The target is a flavodoxin from Mycobacteriales, one of a family of small proteins that carry electrons on a flavin cofactor.

Target sequence: MRSLIVCASRSHGNTRLVADRMAEVLDAEVVTPESVDPDTVGDYDLVGFGSGIYYMMADARLRKLIRLLPAADHHTAAFTFFTSGAREIPLLGYHRPIREKLEQKGFEVIGSFSCRGFDTVGPFGFIGGINRDRPNDHDLDRAAAFAARVRKRAAGSQAAS

Starting design, a minibinder of 63 residues: MTEEERRQIEAALATLQRMHDAGEGDPEIVMQLQGRGQYMLDNPDEVDSIDIRSFLEEVAAIA

Predicted starting complex, target first:
């Protein structure tokens, strides 16, 4: 199984820590949105898309890459992951626009993960300051467990095809 | 961003401001949605109709 993780992370590297832990579980390449050819992303068996959350939205570089992805009926398995200073609640909905855009490009989104991180910027400009010890080892263990579940789900989907 | 989409975002922000002033809803959720709406108005080239619809639906769900 070929796995790719596309990660937009700012200078503090909080989202990259999560991506690297998941990459260990998935044996995945970790790339930035600007360093990957959009035409090649759908050739993988499993693709993770992640960034920090800024203004309650995914990083602009990740959003730009997703816009550039070719639309095709490939059904490549995908997951999303985010670090945020805001509460991790589904109602805030920053996952849904990204999921919908990926599905319009032909991906099958099979999971989503989030945890708190320090370098996020919210409507107050500095929500992440109270999370300066996040992600911690427990958050990274949660990320590894999530990656294992997604790996298993993606392997099951390949067998059924 | 279309002119109609801009008007819809502005109307939703007015709703959120009214909720904030009245102490209605979860203040953290209201405040986060205010930030997202203003970001989209300030950066129209960085958002699309999916982003805007998602925002409008979330405001409607709590209003």
């Amino acid at each position: 199984m070929r796995s790719l993780i596309v990660c937009a992370s700012r200078s503090h590297g909080n989202t990259r820590l999560v991506a690297d832990r998941m990459a260990e579980v998935l044996d995945a390449e970790v790339v930035t949105p600007e360093s990957v050819d959009p035409d090649t992303v759908g050739d993988y068996d499993l693709v993770g898309f992640g960034s920090g959350i800024y203004y309650m939205m995914a990083d602009a570089r990740l959003r730009k890459l997703i816009r550039l992805l070719p639309a095709a009926d490939h059904h490549t398995a995908a997951f999303t992951f985010f670090t945020s200073g805001a509460r991790e609640i589904p109602l805030l909905g920053y996952h849904r626009p990204i999921r919908e855009k990926l599905e319009q490009k032909g991906f099958e989104v099979i999971g989503s993960f989030s945890c708190r991180g320090f370098d996020t910027v919210g409507p107050f400009g500095f929500i992440g300051g109270i999370n300066r010890d996040r992600p911690n080892d427990h958050d990274l263990d949660r990320a590894a467990a999530f990656a294992a579940r997604v790996r298993k789900r993606a392997a099951g989907s390949q067998a059924a095809s | 961003m279309t002119e109609e989409e801009r008007r819809q975002i502005e109307a939703a922000l007015a709703t959120l401001q009214r909720m904030h002033d009245a102490g209605e809803g979860d203040p953290e959720i209201v405040m986060q949605l205010q930030g997202r709406g203003q970001y989209m108005l300030d950066n129209p080239d960085e958002v699309d109709s999916i982003d805007i619809r998602s925002f409008l639906e979330e405001v409607a769900a709590i209003a």

The site on the target combines loops and helices. The loops supply a largely hydrophobic surface (Tyr55, Met56, Met57, Ala86, Ile89, Leu92 and Tyr94) along with Arg87, while the helices present Pro97 and the charged Arg63, Arg67, Arg96, Glu100 and Lys101. All structures and binding outcomes here come from computation, and none from experiment. Each round makes substitutions in the parent, meaning the best design up to that point.

What does E58D do in the binder's third helix?

Predicted binding is stronger, and this design becomes the parent. Glu58 hydrogen-bonds to the backbone of the target's Gly93, whereas Asp58, shorter by one carbon, rests against the target's Leu92 and forms a salt bridge with its Arg96. A short polar side chain may simply fit this spot better.

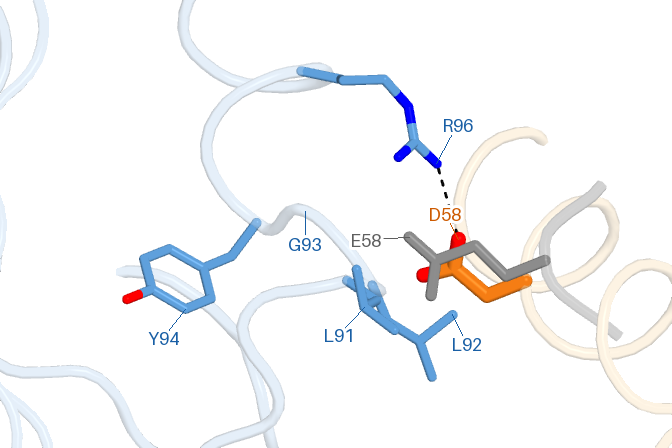
E58D is shown with the old side chain in gray, the new one in orange, and target residues including Leu92, Gly93 and Arg96 in blue. In every panel, a dashed line is a polar contact in that particular model; the text goes by what most predictions agree on, which may be fewer bonds.

How does the design fare with V47E+D58I?

The pair is predicted to impair binding and is dropped. The binder's loop residue Val47 lies against the target's Met57, but Glu47 only grazes the target's Arg63. Ile58 still meets the target's Leu92 and cannot pair with its Arg96. Binder Tyr39 and Asp51 also lose contact with target Tyr55 and Met57, respectively. Either substitution could be responsible.

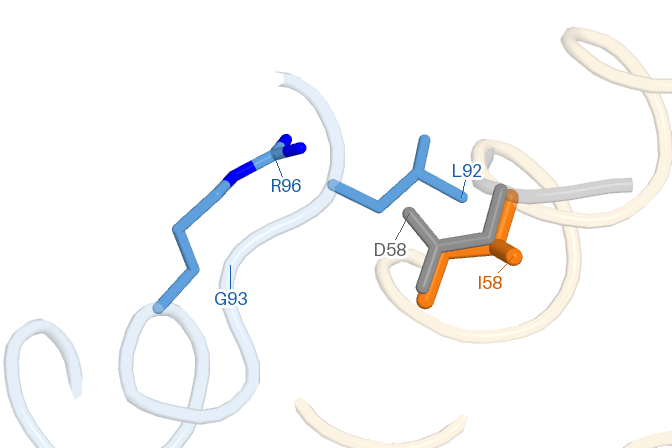
D58I is shown beside the target's Leu92, Gly93 and Arg96.

What comes of D51E+D58N, both in the third helix?

Predicted binding is weaker, so the parent stays. Glu51 keeps the salt bridge that Asp51 makes with the target's Lys101 and reaches its Arg63 too, but leaves its Met57. Asn58 stays on the target's Leu92 without the bridge to Arg96. This round alone cannot separate the two effects.

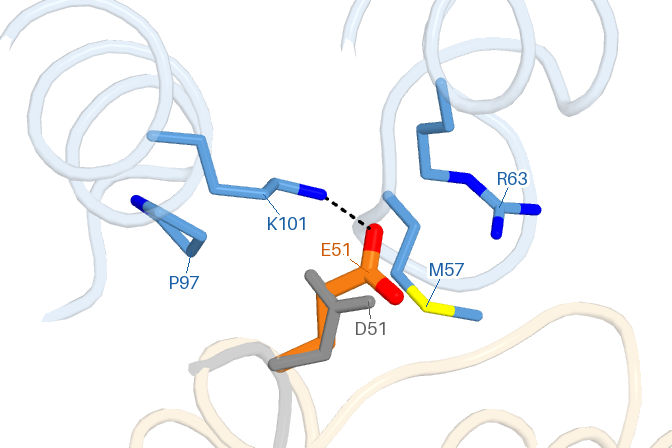
D51E appears with the target's Met57, Arg63, Pro97 and Lys101.

And D51N by itself?

It is predicted to be very harmful and is discarded. Asp51 touches the target's Met57 and pairs with its Lys101, but with Asn51 the binder cannot be placed reliably, so there are no new contacts to compare. Since the two side chains are nearly the same size, the lost negative charge is the likely cause.

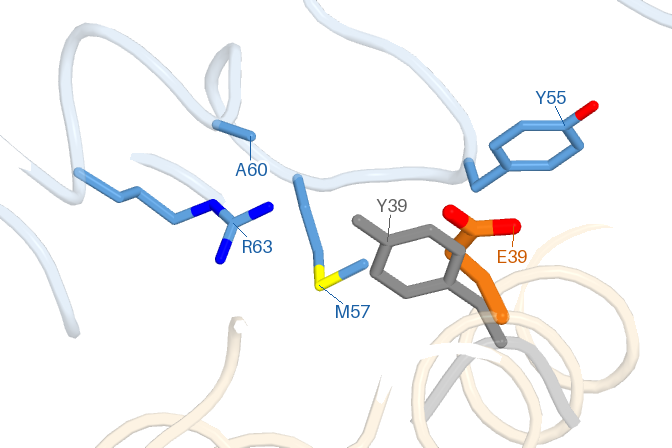
Y39E is shown with the target's Tyr55, Met57, Ala60 and Arg63.

That view of Y39E belongs to the round tried just before D51N, from the same parent: what does M31E+Y39E do in the second helix?

It is predicted to impair binding, and neither substitution is kept. Binder position 31 has no lasting contact with the target as either Met or Glu. Glu39 lies against the target's Tyr55 and Met57, as Tyr39 does, but lacks the hydrogen bond to its Arg63, and the binder's Asp51 comes off Met57. The contacts point toward position 39, although M31E may contribute.

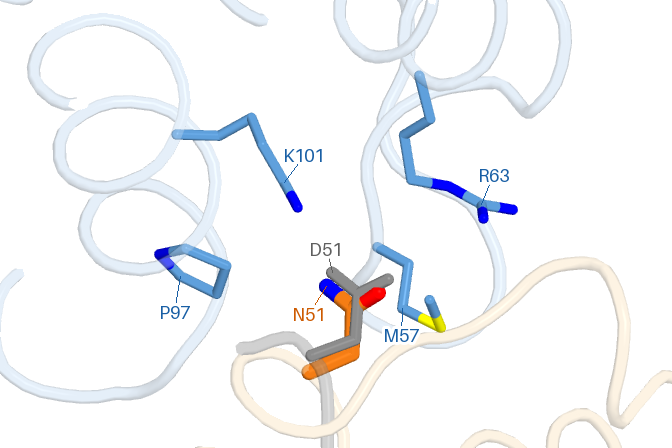
D51N is shown among the target's Met57, Arg63, Pro97 and Lys101.

What happens with Q32R+S54H, in the second and third helices?

Together they are predicted to improve binding, and both enter the parent. Gln32 touches the target's Met56; the longer Arg32 also reaches its Ala86 and Ile89 and hydrogen-bonds to the backbone of its Arg87. His54 keeps Ser54's contact with the target's Pro97, while leaning on its Arg96 and hydrogen-bonding to its Glu100. Binder Arg36 loses touch with target Tyr55. Both larger side chains cover more of the site, so neither can take sole credit.

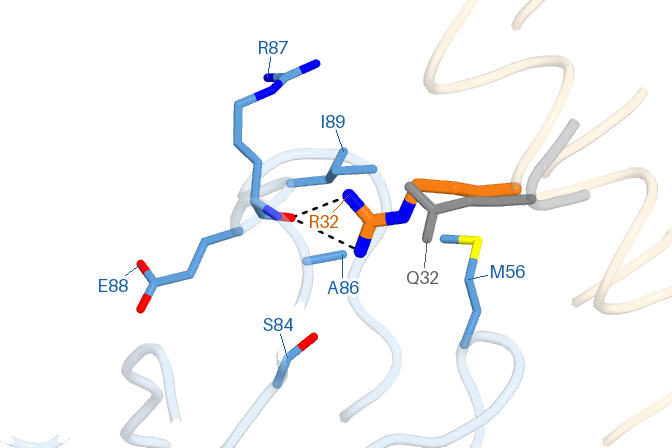
Q32R is drawn with target residues including Met56, Ala86, Arg87 and Ile89.

What is the effect of M40L in the second helix?

It is predicted to be helpful and is carried forward. Met40 and Leu40 both sit against the target's Met57, and the binder's Val47 loses its own contact there. The branched, less flexible leucine may suit this hydrophobic spot, but the contacts alone do not explain the gain.

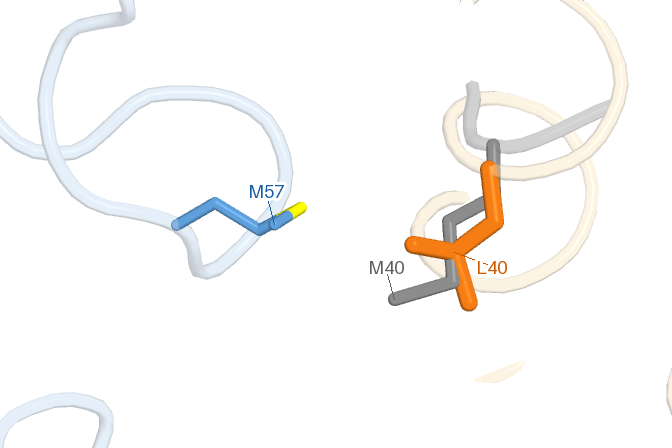
M40L is shown next to the target's Met57.

How about Y39I, one position earlier?

Predicted binding is much weaker, and Tyr39 stays. Ile39 still meets the target's Tyr55 and Met57 but has no hydroxyl to bond with its Arg63. Glu39 also lacks that bond, which suggests that the position needs tyrosine's combination of a ring and a far-reaching polar tip.

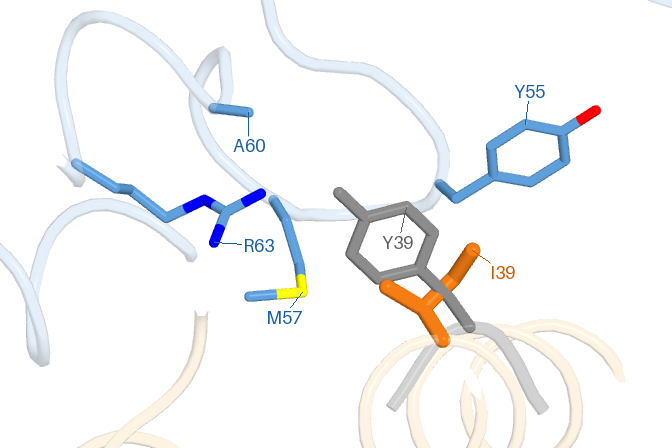
Y39I appears beside the target's Tyr55, Met57, Ala60 and Arg63.

What does E46D do in the loop before the third helix?

Predicted binding is about the same, and the parent keeps Glu46. That residue hydrogen-bonds to the target's Arg63 through its own backbone, and Asp46 does likewise while adding a backbone bond to the target's Arg67. A main-chain contact plausibly depends little on side-chain length.

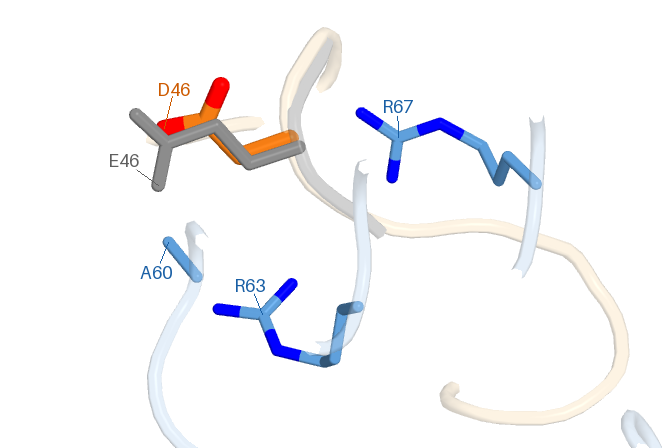
E46D is shown with the target's Ala60, Arg63 and Arg67.

What if D58N is made alone?

It is predicted to be harmless, with no gain to justify keeping it. Asn58 retains the contact with the target's Leu92 and loses the salt bridge to its Arg96, so that bridge appears dispensable. This also casts suspicion on D51E in the earlier D51E+D58N pair, though the parent has changed since.

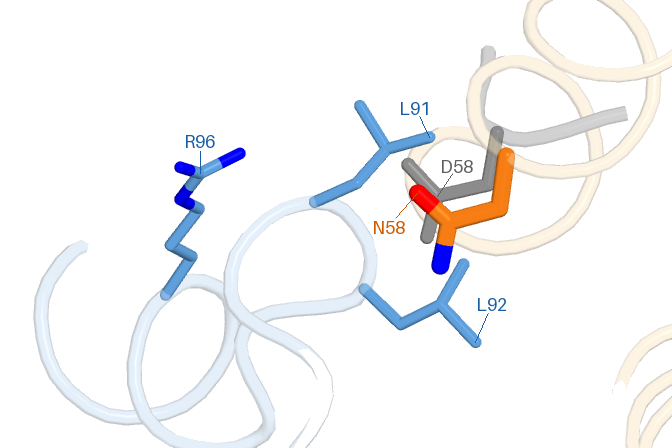
D58N is drawn beside the target's Leu91, Leu92 and Arg96.

How does R53F fare in the third helix?

It is predicted to be harmful and is set aside. Arg53 forms a salt bridge with the target's Glu100, whereas the uncharged Phe53 finds no stable partner on the target. Losing the charge pair with nothing in return probably explains the result.

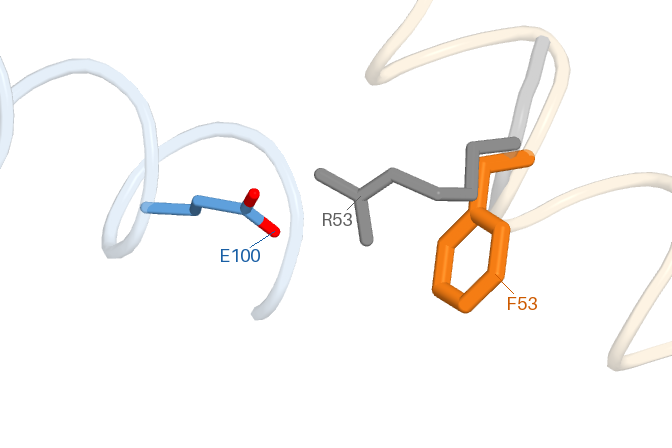
R53F is shown with the target's Glu100.

What follows from L40K?

Predicted binding is far weaker, so Leu40 remains. Leucine nestles against the target's Met57, which lysine only brushes. The binder's Arg36 and Asp51 also come away from Met57, although its Leu33 picks up the target's Leu92. A charge seems poorly suited to the hydrophobic cluster around this methionine.

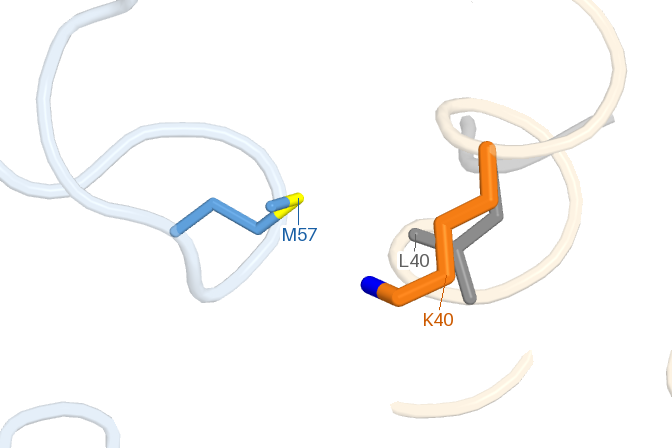
L40K appears next to the target's Met57.

And R36Q, in the second helix?

This substitution is predicted to improve binding, and it joins the parent. Arg36 lies across the target's Met56 and Met57; Gln36 keeps both and adds the neighbouring Tyr55. The binder's Arg32 also gains a hydrogen bond to the target's Tyr94. A neutral side chain of medium length may settle more easily on this hydrophobic loop.

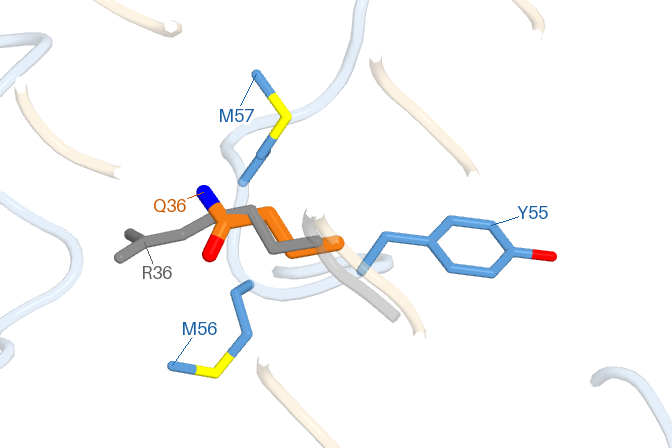
R36Q is shown with the target's Tyr55, Met56 and Met57.

What does R53Y do?

Predicted binding is weaker, and Arg53 is retained. Like phenylalanine, tyrosine gives up the salt bridge to the target's Glu100 and makes no lasting contact, so a hydroxyl seems a poor replacement for the charge. Hydrogen bonds from binder Arg32 to target Tyr94 and from binder His54 to target Arg96 disappear as well.

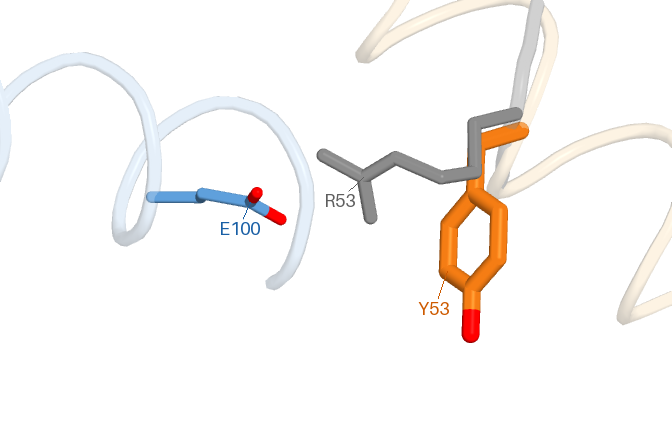
R53Y is drawn with the target's Glu100.

What is the result of Q36T+I50Y?

The pair is predicted to impair binding severely and is not kept. Thr36 hydrogen-bonds to the backbone of the target's Tyr55 and stays on its Met57, but loses glutamine's packing against Tyr55 and Met56. In the third helix, Ile50 covers the target's Pro97, Glu100 and Lys101; Tyr50 trades Pro97 for the target's Gln104, to which it hydrogen-bonds. Binder Arg32 also loses its bond to target Tyr94. The new hydrogen bonds apparently fail to offset the lost packing, though the cost cannot be assigned to either position.

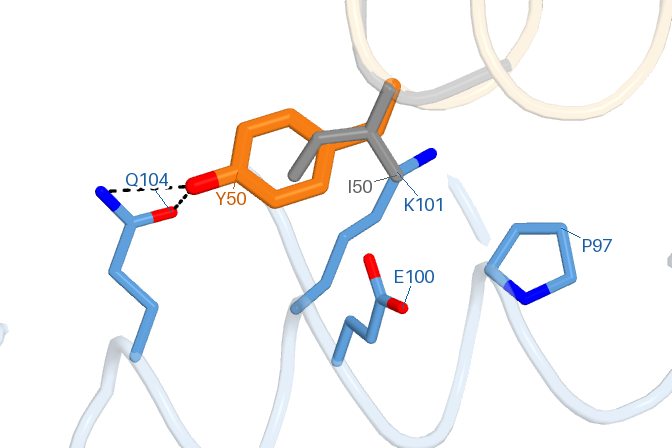
I50Y is shown among the target's Pro97, Glu100, Lys101 and Gln104.

How does R53L compare with the parent?

It is predicted to be harmful, leaving the parent unchanged. Leu53 has no steady hold on the target, the salt bridge to target Glu100 is gone, and binder Arg32 no longer bonds to target Tyr94. With aliphatic and aromatic replacements faring alike, the missing positive charge is the simplest explanation.

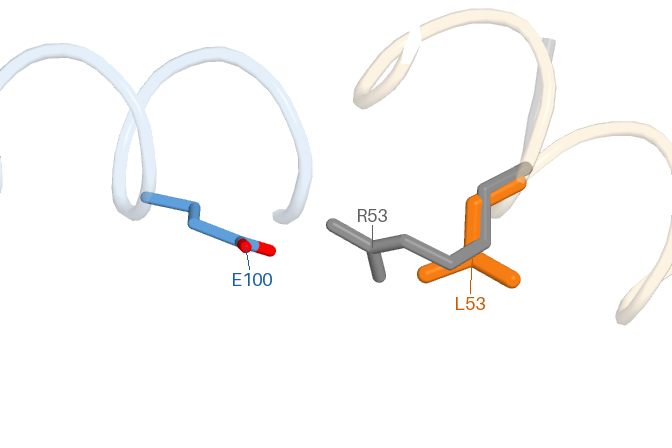
R53L appears with the target's Glu100.

What about E46R+D48L in the binder's loop?

Predicted binding is much weaker, and both are discarded. In the parent, the backbone of Glu46 bonds to the target's Arg63, and Asp48 pairs with the target's Lys101. The variant yields no trustworthy bound arrangement. Removing two acids and adding an arginine beside a positively charged surface is plausibly unfavourable, but each substitution's share is unknown.

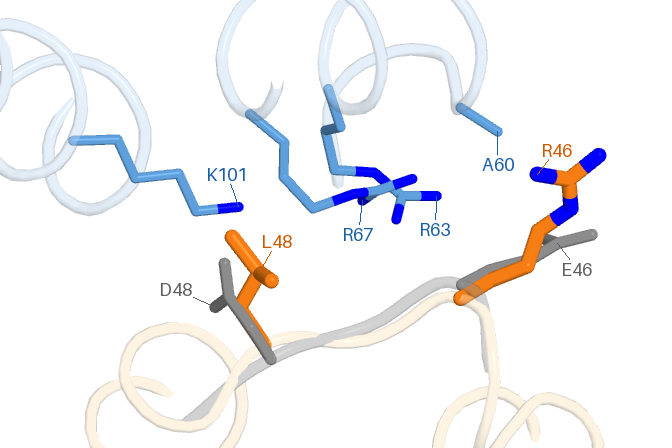
E46R+D48L is laid onto the earlier design's pose, beside the target's Ala60, Arg63, Arg67 and Lys101.

What does L33H do in the second helix?

Predicted binding is essentially unchanged, and Leu33 stays. In this parent the leucine makes no consistent contact with the target, and His33 only skims the target's Met56 and Leu92. The position seems to lie at the fringe of the interface.

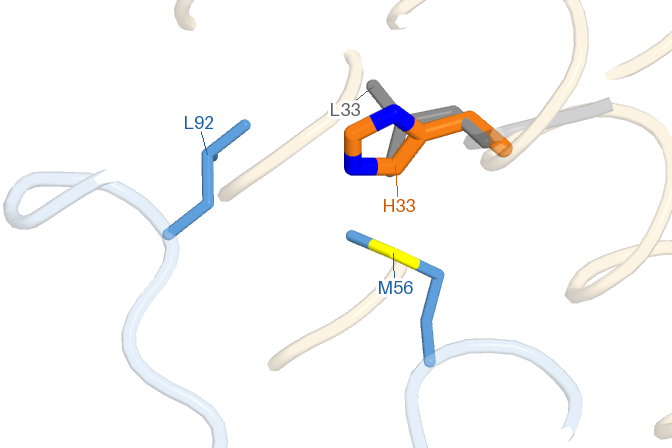
L33H is shown with the target's Met56 and Leu92.

How does the design respond to E46Q?

The substitution is predicted to be harmless but brings no benefit, so it is not adopted. The backbone hydrogen bond to the target's Arg63 gives way to glancing contacts with its Ala60, Arg63 and Arg67. Neither that bond nor the negative charge at binder position 46 appears essential.

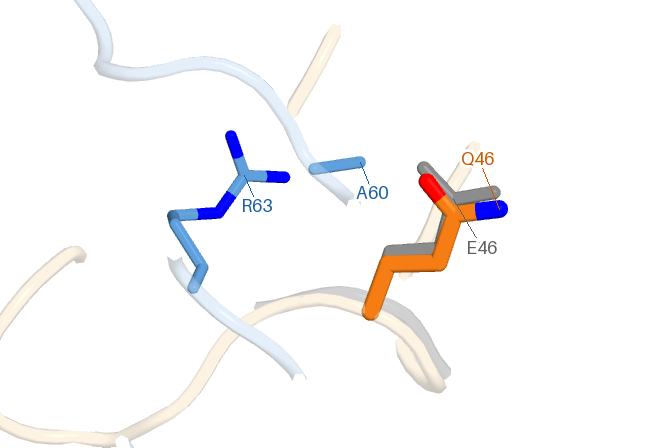
E46Q is drawn beside the target's Ala60 and Arg63.

Which design comes out best overall?

It is the one carrying Q32R+R36Q+M40L+S54H+E58D. Its predicted binding is far stronger than that of the starting design, and its interface is modelled with confidence.

Final sequence: MTEEERRQIEAALATLQRMHDAGEGDPEIVMRLQGQGQYLLDNPDEVDSIDIRHFLEDVAAIA

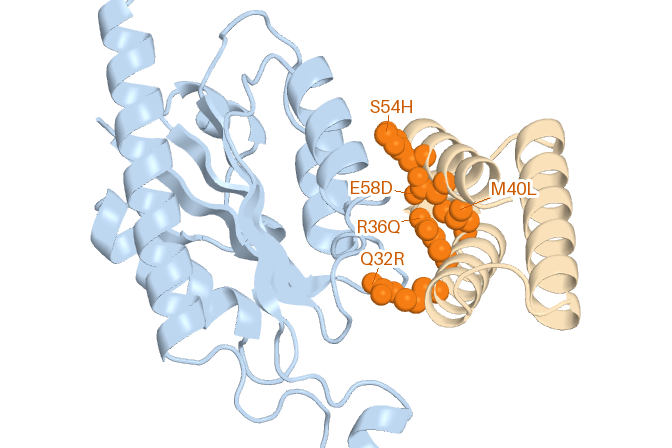
The whole final complex is shown with the target in pale blue, the binder in pale orange, and the side chains that differ from the start as orange spheres.

What, then, does this target want from a binder?

The predictions favor uncharged side chains over the target's loop from Tyr55 to Met57: glutamine at binder position 36, leucine at 40, and at 39 a tyrosine that also bonds to the target's Arg63. Along the target's helix they favor complementary charges, with binder Asp51 facing Lys101 and binder Arg53 facing Glu100. The binder's Arg32 and His54 are favored as a pair, and its Asp48 and Ile50 look worth keeping, although each is changed only alongside another residue. Binder position 58 suits a short polar side chain, Asp or Asn, while 46 accepts Glu, Asp or Gln and 33 accepts Leu or His. The binder's Asp26 and Glu28 pair with the target's Arg87, and its Ile29 meets the target's Ile89, but these positions are untested.

In the binder, the predictions argue most strongly against asparagine at 51, isoleucine at 39, lysine at 40, and the combinations Q36T+I50Y and E46R+D48L. They also consistently disfavor trading Arg53 for a hydrophobic or aromatic residue.